# An antibody Fv against a HicA-family toxin

The site on this HicA-family addiction module toxin, from a Parcubacteria group organism, poses a mixed chemical problem. Arginines and lysines lie beside exposed aliphatic side chains and the edge of a strand, so a binder has to accommodate positive charge, nonpolar surface and backbone hydrogen bonding close together. All structures and binding outcomes here come from computation, and none has been measured.

Target sequence: MSIVPLLRSAQLIKALLGAGFRIIKQSGSHVRLRHVLDSTRQTTVPIHNFPIPRWLLHAILKQTKISLKELLKLLGKK

Starting Fv: VH: QVQLQESGAEVMKPGASVKISCKATGYITKNAVDEWVKQRPGHGLEWIGEIRHSNGEAYYNEKFKGKATFTADTSSNTAYMQLSSLTSEDSAVYYCARPAKGRVYWGQGTTLTVSS VL: DIELTQSPATLSVTPGDSVSLSCRASQSIYSLLHWYQQKSHESPRLLIKYATTRLSGIPSRFSGSGSGTDFTLSINSVETEDFGMYFCQQALRIPGTFGGGTKLEIK

Folding the sequences together gives this model.
Amino acid sequence: MSIVPLLRSAQLIKALLGAGFRIIKQSGSHVRLRHVLDSTRQTTVPIHNFPIPRWLLHAILKQTKISLKELLKLLGKK
Amino acid sequence: QVQLQESGAEVMKPGASVKISCKATGYITKNAVDEWVKQRPGHGLEWIGEIRHSNGEAYYNEKFKGKATFTADTSSNTAYMQLSSLTSEDSAVYYCARPAKGRVYWGQGTTLTVSS
Amino acid sequence: DIELTQSPATLSVTPGDSVSLSCRASQSIYSLLHWYQQKSHESPRLLIKYATTRLSGIPSRFSGSGSGTDFTLSINSVETEDFGMYFCQQALRIPGTFGGGTKLEIK
Repeated sequence: MSIVPLLRSAQLIKALLGAGFRIIKQSGSHVRLRHVLDSTRQTTVPIHNFPIPRWLLHAILKQTKISLKELLKLLGKK
Repeated sequence: QVQLQESGAEVMKPGASVKISCKATGYITKNAVDEWVKQRPGHGLEWIGEIRHSNGEAYYNEKFKGKATFTADTSSNTAYMQLSSLTSEDSAVYYCARPAKGRVYWGQGTTLTVSS
Repeated sequence: DIELTQSPATLSVTPGDSVSLSCRASQSIYSLLHWYQQKSHESPRLLIKYATTRLSGIPSRFSGSGSGTDFTLSINSVETEDFGMYFCQQALRIPGTFGGGTKLEIK
């Protein structure tokens, strides 16, 4: 069974960069990302000092079309 | 499969405005993003910005804010770029591009000539 | 903005030669770099994505390497169809900056 640990915004953003997402806009509270080769894949990641809620992580994975398996692989690749 | 068709070449006077179109065929999605790129001889390629068709959300290179304005017509799958207050510096080939399916599809380019 | 510096500006070679084109970023862009080819009177064509991944349909004589700030496009045994302009583009953040280009021309 794969269990996703609680992620901080920086970890998720780094995983999204590793998955081919580009930063379109960055503010003090949010980072907006779009996949560089598939414009239908996009999301917004809030920036704060506490872990991303699991419901928000699942929403982001749906918006980016990243499976849980793919996410765990990206997290293991540093 | 995806094809982007841009509007034809334009010759304009300084101070005028022009609107360049980019119509997509083949792979059609309302959630698509089209990017715009400027190419002048001696200046290479410059990224102007992008627009999302579904909601009209646009992001601009700061260098082009106030110069370029993007709109999109989702019913015709056509993106538009308006260039205002034209100067000779705006003479260039303008491309639209659509990232999709692991690659980038490019329009054929629109040549704009601004002459006094 | 992230600046990309390409060198050399021009490479004059004979078909069959092997060449390397350099792209240097002003700050780390990890591996988020694309290589484009543009032939005379044509739109740009994406050759290599993410510094090293060749797109399907691109000949195996093209390869990309590097990460961080220093990137290389290599063409092993240049063919006559390869002459034209080559641009790198960073894919880390907007504006998606391009390098100034390298012209590959016949000697």

Binder residues carry H: for the heavy chain or L: for the light chain, and unprefixed residues belong to the target. Numbering is sequential along each chain. Each variant is made from the running best and compared with it.

In the starting model, the heavy chain faces Arg22, Arg32, Arg34 and the loop from Leu37 to Thr40. The light chain covers Leu17, Gly20, Val36 and Leu37, and its CDR-L3 runs along the strand from Arg22 to Ile24.

## CDR-L1 and CDR-L3 on the nonpolar surface

The variant L:H34F/L:L92K is a far better predicted binder than the starting design and becomes the running best. In CDR-L1, L:His34 only grazes Val36 and Leu37, whereas L:Phe34 rests against both. In CDR-L3, L:Lys92 keeps the backbone hydrogen bond to Ile23 but gives up the leucine's contact with Leu17. A nonpolar ring meeting aliphatic side chains is the likelier source of the gain, although this variant cannot separate the replacements.

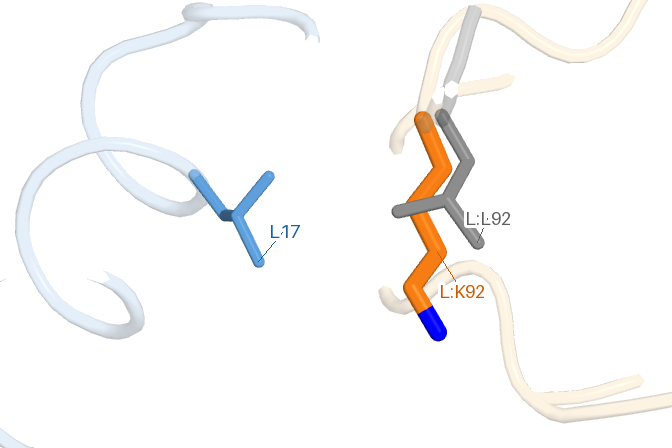
L:L92K beside Leu17, with the old side chain in gray, the new one in orange and the target in blue. In every panel, a dashed line is a polar contact in that particular model; the text goes by what most predictions agree on, which may be fewer bonds.

L:F34S gives a poorer predicted binder. The small, polar serine makes no lasting contact with the target, and L:Tyr50 also loses touch with Val36. Since this replacement comes alone, it supports the idea that the phenylalanine helps by covering Val36 and Leu37.

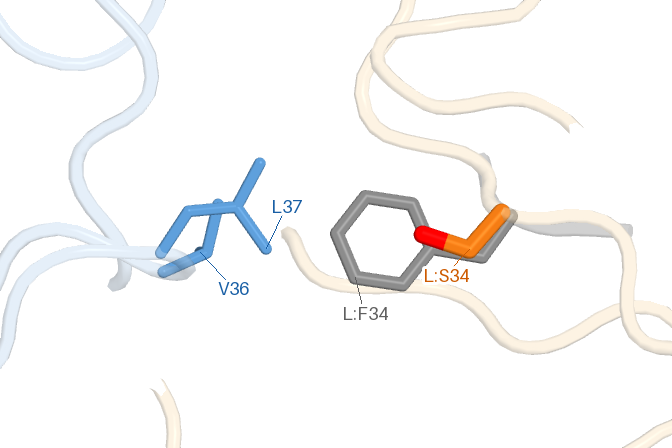
L:F34S with target residues Val36 and Leu37.

With L:R93M/L:I94L in CDR-L3, the design is a better predicted binder, and both replacements are carried forward. The contacts at these positions stay the same: L:Met93 lies against Ile23, while L:Leu94 meets Arg22 and Ile24 and keeps the backbone hydrogen bond to Ile23. Elsewhere, the backbone of L:Ala91 gains a hydrogen bond to Arg22, and H:Glu35 loses its salt bridge to Arg34. Removing a positive charge near a basic surface may help, as may a subtly different fit along the strand, but neither replacement can be credited alone.

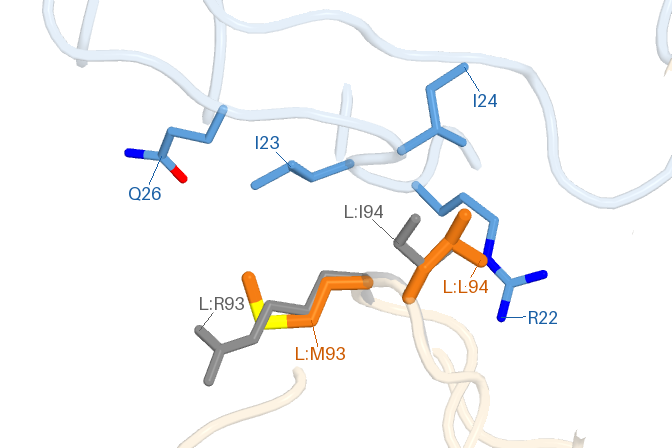
L:R93M and L:I94L with Arg22, Ile23, Ile24 and Gln26.

L:Y30G, in CDR-L1, is a far poorer predicted binder. The tyrosine lies across Lys14 and Leu17 on the target's helix, where an aromatic ring can cover both the leucine and the lysine's hydrocarbon stem. Glycine reaches neither and may also loosen the loop. New polar contacts from the heavy chain do not compensate.

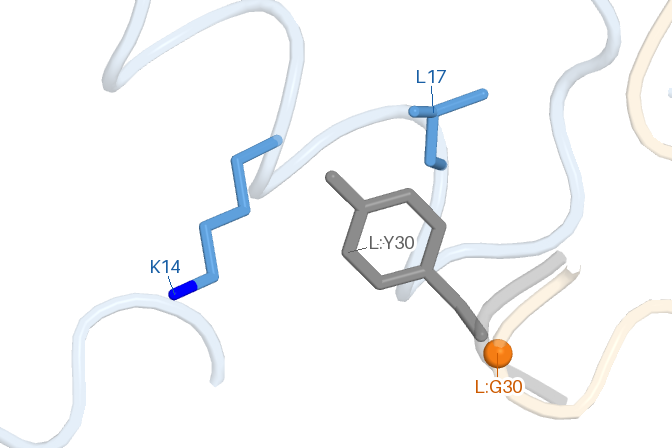
L:Y30G with Lys14 and Leu17.

## The basic patch and the surface around Gly20

The pair H:R52E/L:M93I yields a far poorer predicted binder. In CDR-H2, H:Arg52 sits near the like charge of Arg34, but it donates hydrogen bonds to Gln42 and the Ser39 backbone. Glutamate trades these for salt bridges to Arg32 and Arg34. Meanwhile, L:Ile93 only brushes Arg22 and Ile23, and L:Leu94 loses its backbone hydrogen bond to Ile23. Either disturbance could be responsible, and the added salt bridges are not enough to offset the loss.

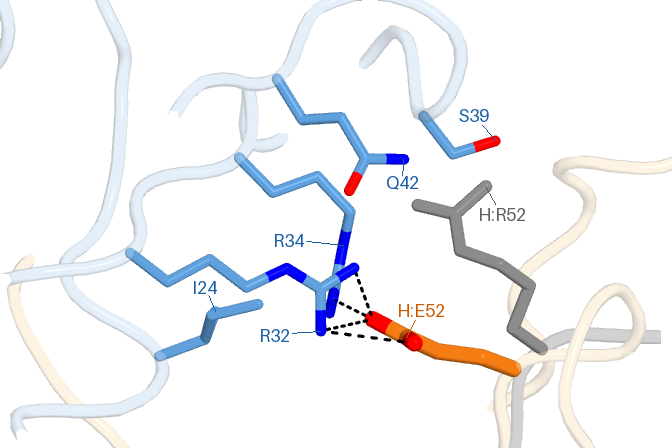
H:R52E with Ile24, Arg32, Arg34, Ser39 and Gln42.

H:V104S/L:Y50R is a far poorer predicted binder than the running best. In CDR-H3, valine and serine at H:104 are both at the limit of contact with Leu37. The clearer change is in CDR-L2, where L:Tyr50 spans Gly20 and Leu37. Arginine stays on Gly20 and hydrogen-bonds to the Ala19 backbone, but leaves Leu37. Losing that cover while adding positive charge against a basic target is a plausible cause, though the serine may contribute.

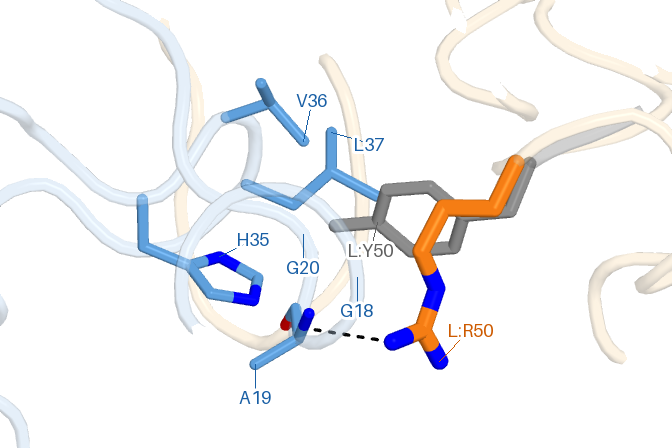
L:Y50R with Gly18, Ala19, Gly20, His35, Val36 and Leu37.

Combining H:E35L/L:G96A makes the design a far poorer predicted binder. H:Glu35 in CDR-H1 is only marginally in contact with Arg22 in the running best, and leucine has no consistent target contact. In CDR-L3, glycine and alanine at L:96 both just reach Arg22. Such small contact changes do not explain the drop. The arginine may need a nearby acid, or the added methyl group may crowd the loop.

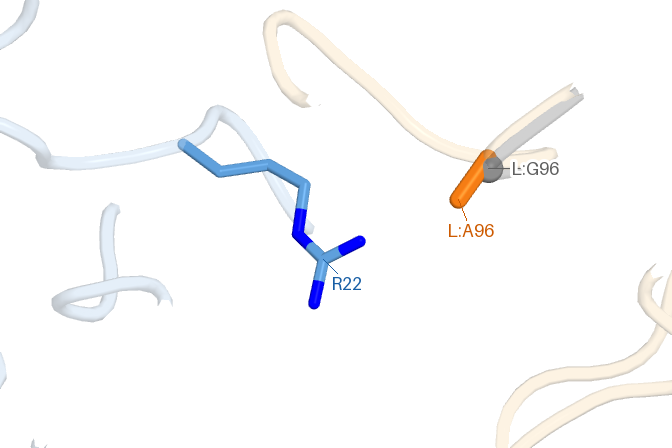
L:G96A with Arg22.

H:I28T leaves predicted binding about the same and is not kept. Neither side chain at this CDR-H1 position engages the target, which fits the indifference to a more polar residue.

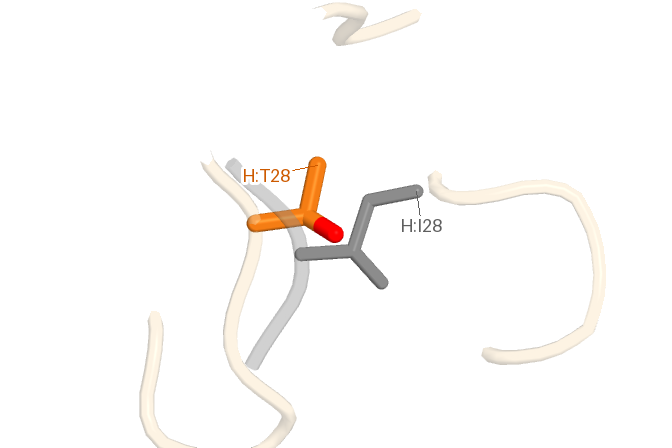
H:I28T, with no target residue close enough to be drawn.

H:R52L/L:Y50E produces a far poorer predicted binder. H:Leu52 cannot make the arginine's hydrogen bonds and merely grazes Gln42. L:Glu50 loses the tyrosine's hold on Gly20 and Leu37, keeping only faint contact with Gly20, His35 and Val36. The shares of the loss are unknown, but a carboxylate seems ill suited to this largely nonpolar spot, even on a basic protein.

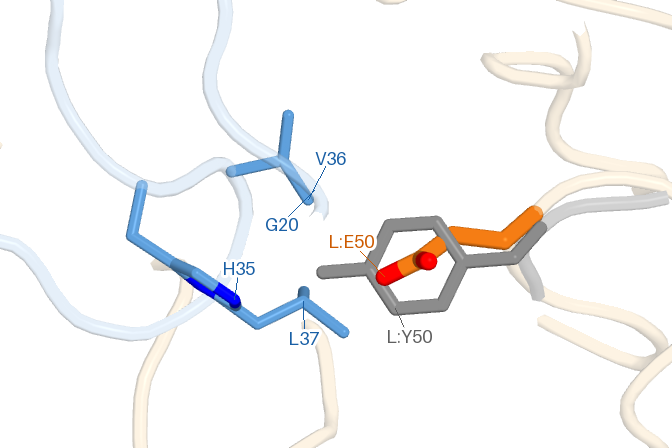
L:Y50E with Gly20, His35, Val36 and Leu37.

## Around Val36, Leu37 and the strand edge

The variant L:F34H/L:M93I is a far poorer predicted binder. The restored histidine reaches Val36 but not Leu37. L:Ile93 still meets Ile23, although the hydrogen bond from the L:Ala91 backbone to Arg22 disappears. Reduced cover of Leu37 would agree with the serine result at L:34, but the isoleucine may share the cost.

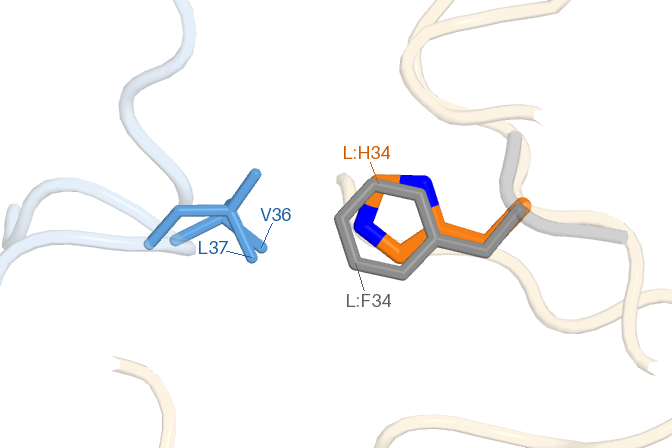
L:F34H, from the variant with L:M93I, beside Val36 and Leu37.

L:F34H/L:L55M likewise gives a far poorer predicted binder. Histidine again contacts only Val36, while L:55 in CDR-L2 stays clear of the target as either leucine or methionine. With the partner replacement away from the interface, the histidine is the more likely cause. Its smaller, more polar ring appears to be a weak substitute for phenylalanine here.

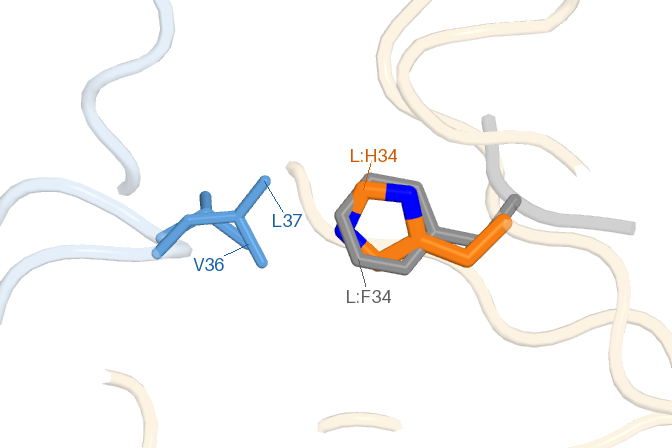
L:F34H, from the variant with L:L55M, beside Val36 and Leu37.

L:A91L/L:K92L is neither a better nor a poorer predicted binder to any clear degree, so the running best stands. L:Leu91 keeps the alanine's contact with Val36 and its backbone hydrogen bond to Arg22. L:Leu92 regains Leu17 and retains the backbone bond to Ile23. However, L:Met93 leaves Ile23 and L:Tyr30 leaves Lys14, so the gains and losses may cancel.

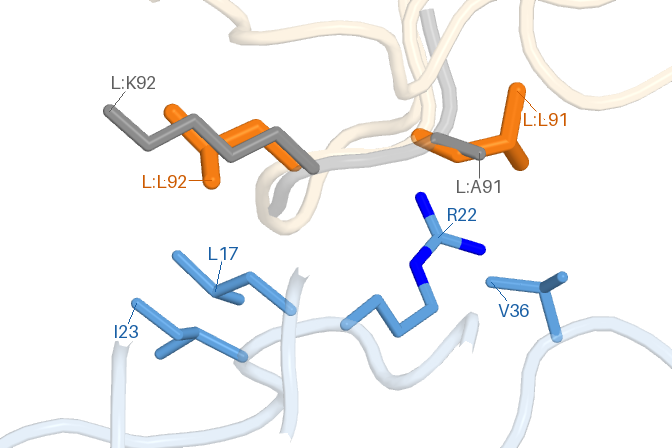
L:A91L and L:K92L with Leu17, Arg22, Ile23 and Val36.

With H:E35I/L:Y50L, the result is a poorer predicted binder. H:Ile35 loses the glutamate's slight contact with Arg22, and L:Leu50 keeps Gly20 but not Leu37. H:Tyr59 also slips off Ile24, and L:Met93 off Ile23. Arginine, glutamate and leucine at L:50 all miss Leu37, which suggests that the breadth of the tyrosine ring matters, though each comes with another replacement.

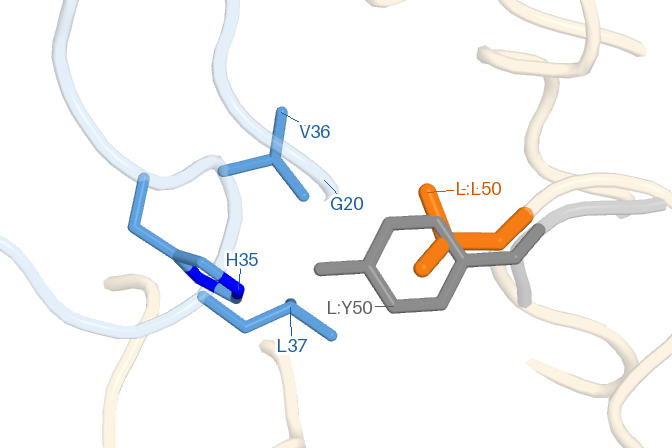
L:Y50L with Gly20, His35, Val36 and Leu37.

## The heavy-chain rim and CDR-L3

Predicted binding is essentially unchanged by H:S54G, which is not carried forward. This CDR-H2 position has no lasting target contact before or after, so the serine hydroxyl appears dispensable.

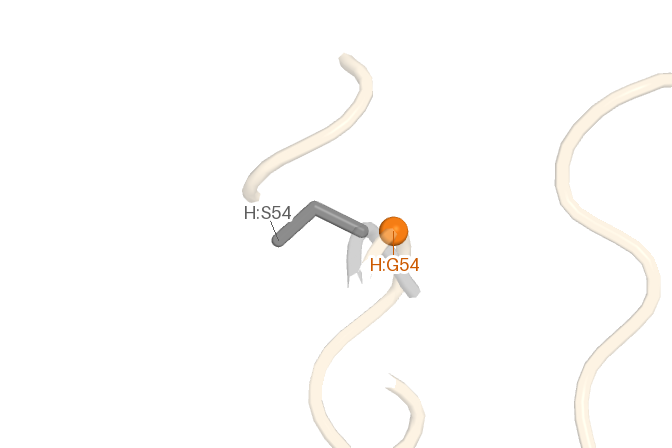
H:S54G, with no target residue near enough to be shown.

H:V104Y/L:M93T makes a poorer predicted binder. H:Tyr104 settles against Leu37, which valine hardly reaches, and CDR-H3 gains backbone hydrogen bonds to that residue. L:Thr93 still touches Ile23. The contacts therefore do not account for the decline. Threonine, like isoleucine, branches next to the backbone and may suit L:93 less well than flexible methionine, but neither is tested alone.

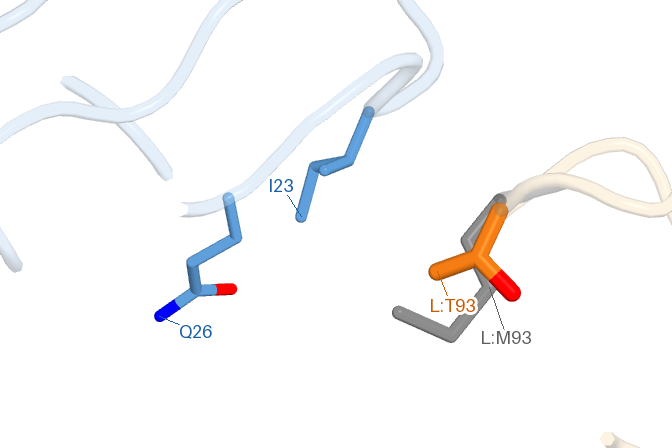
L:M93T with Ile23 and Gln26.

L:A91V is a better predicted binder and becomes the running best. Valine keeps the contact with Val36 and the backbone hydrogen bond to Arg22. Around it, L:Tyr50 regains both Val36 and a hydrogen bond to the Gly20 backbone, and L:Lys92 now lies against Leu17. A modest increase in nonpolar bulk seems to tighten the neighborhood. The larger leucine, paired with L:K92L, brings no net gain, so the fit may be sensitive to size or shape.

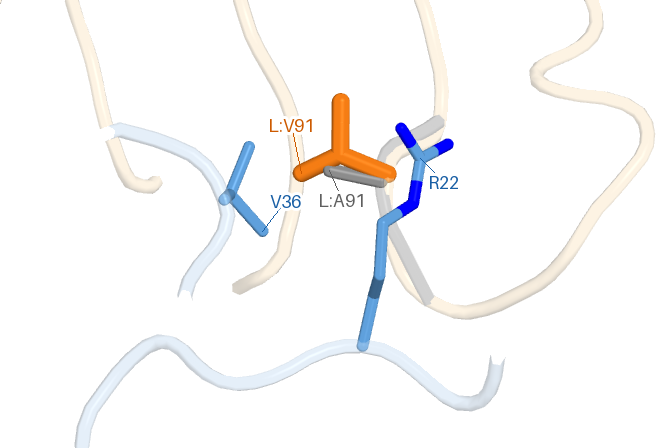
L:A91V with Arg22 and Val36.

H:A32H is about as good a predicted binder as the running best and is not kept. Alanine and histidine at this CDR-H1 position both only skim Ser39. The neighboring H:Val33 gains a backbone hydrogen bond to Ser39, without evident benefit.

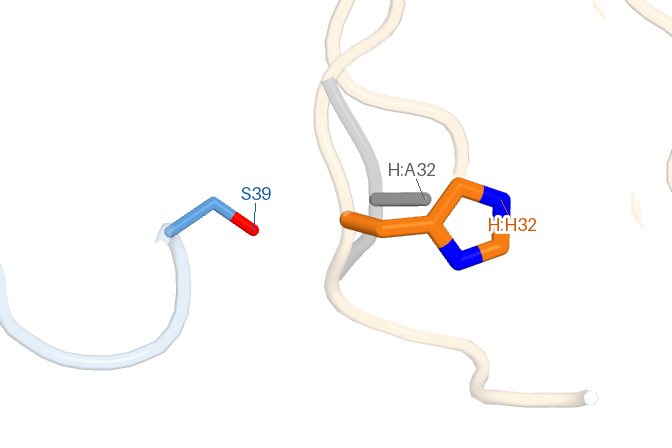
H:A32H with Ser39.

## The complete interface

The best design overall carries L:H34F/L:A91V/L:L92K/L:R93M/L:I94L and an unchanged heavy chain. It is a far better predicted binder than the start, and its interface is modelled with confidence.

Final Fv: VH: QVQLQESGAEVMKPGASVKISCKATGYITKNAVDEWVKQRPGHGLEWIGEIRHSNGEAYYNEKFKGKATFTADTSSNTAYMQLSSLTSEDSAVYYCARPAKGRVYWGQGTTLTVSS VL: DIELTQSPATLSVTPGDSVSLSCRASQSIYSLLFWYQQKSHESPRLLIKYATTRLSGIPSRFSGSGSGTDFTLSINSVETEDFGMYFCQQVKMLPGTFGGGTKLEIK

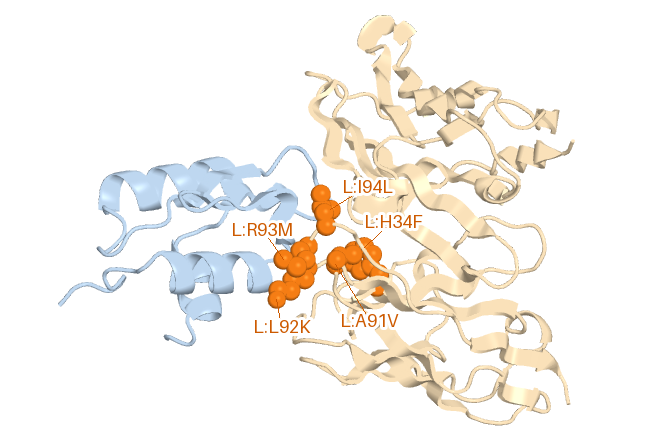
The final complex, with the target in pale blue, the binder in pale orange and side chains that differ from the start as orange spheres.

## What this target wants from a binder

The predictions favor aromatic cover of the exposed nonpolar surface. L:Phe34 belongs on Val36 and Leu37, and L:Tyr30 on Lys14 and Leu17, with single replacements supporting each. L:Tyr50 spans Gly20, Val36 and Leu37, although its support comes only from paired replacements.

Along the strand, they favor a CDR-L3 that hydrogen-bonds through its backbone to Arg22 and Ile23. The preferred side chains are a compact valine at L:91 and, as a pair, methionine at L:93 and leucine at L:94. Lysine and leucine both appear workable at L:92.

On the basic patch, the favored design pairs H:Glu35 with Arg22, H:Glu50 with Arg34 and H:Glu57 with Arg32, while H:Tyr59 covers Ile24 and Lys25. It keeps H:Arg52 as a hydrogen-bond donor to Ser39 and Gln42, despite the nearby like charge. Of these positions, only H:35 and H:52 are varied, and never alone.

The predictions argue against smaller or more polar residues in the aromatic positions, against adding acids merely because the target is basic, and, more tentatively, against nonpolar residues at H:35 or branching next to the backbone at L:93. The replacements tried at the peripheral positions H:28, H:32 and H:54 make little predicted difference.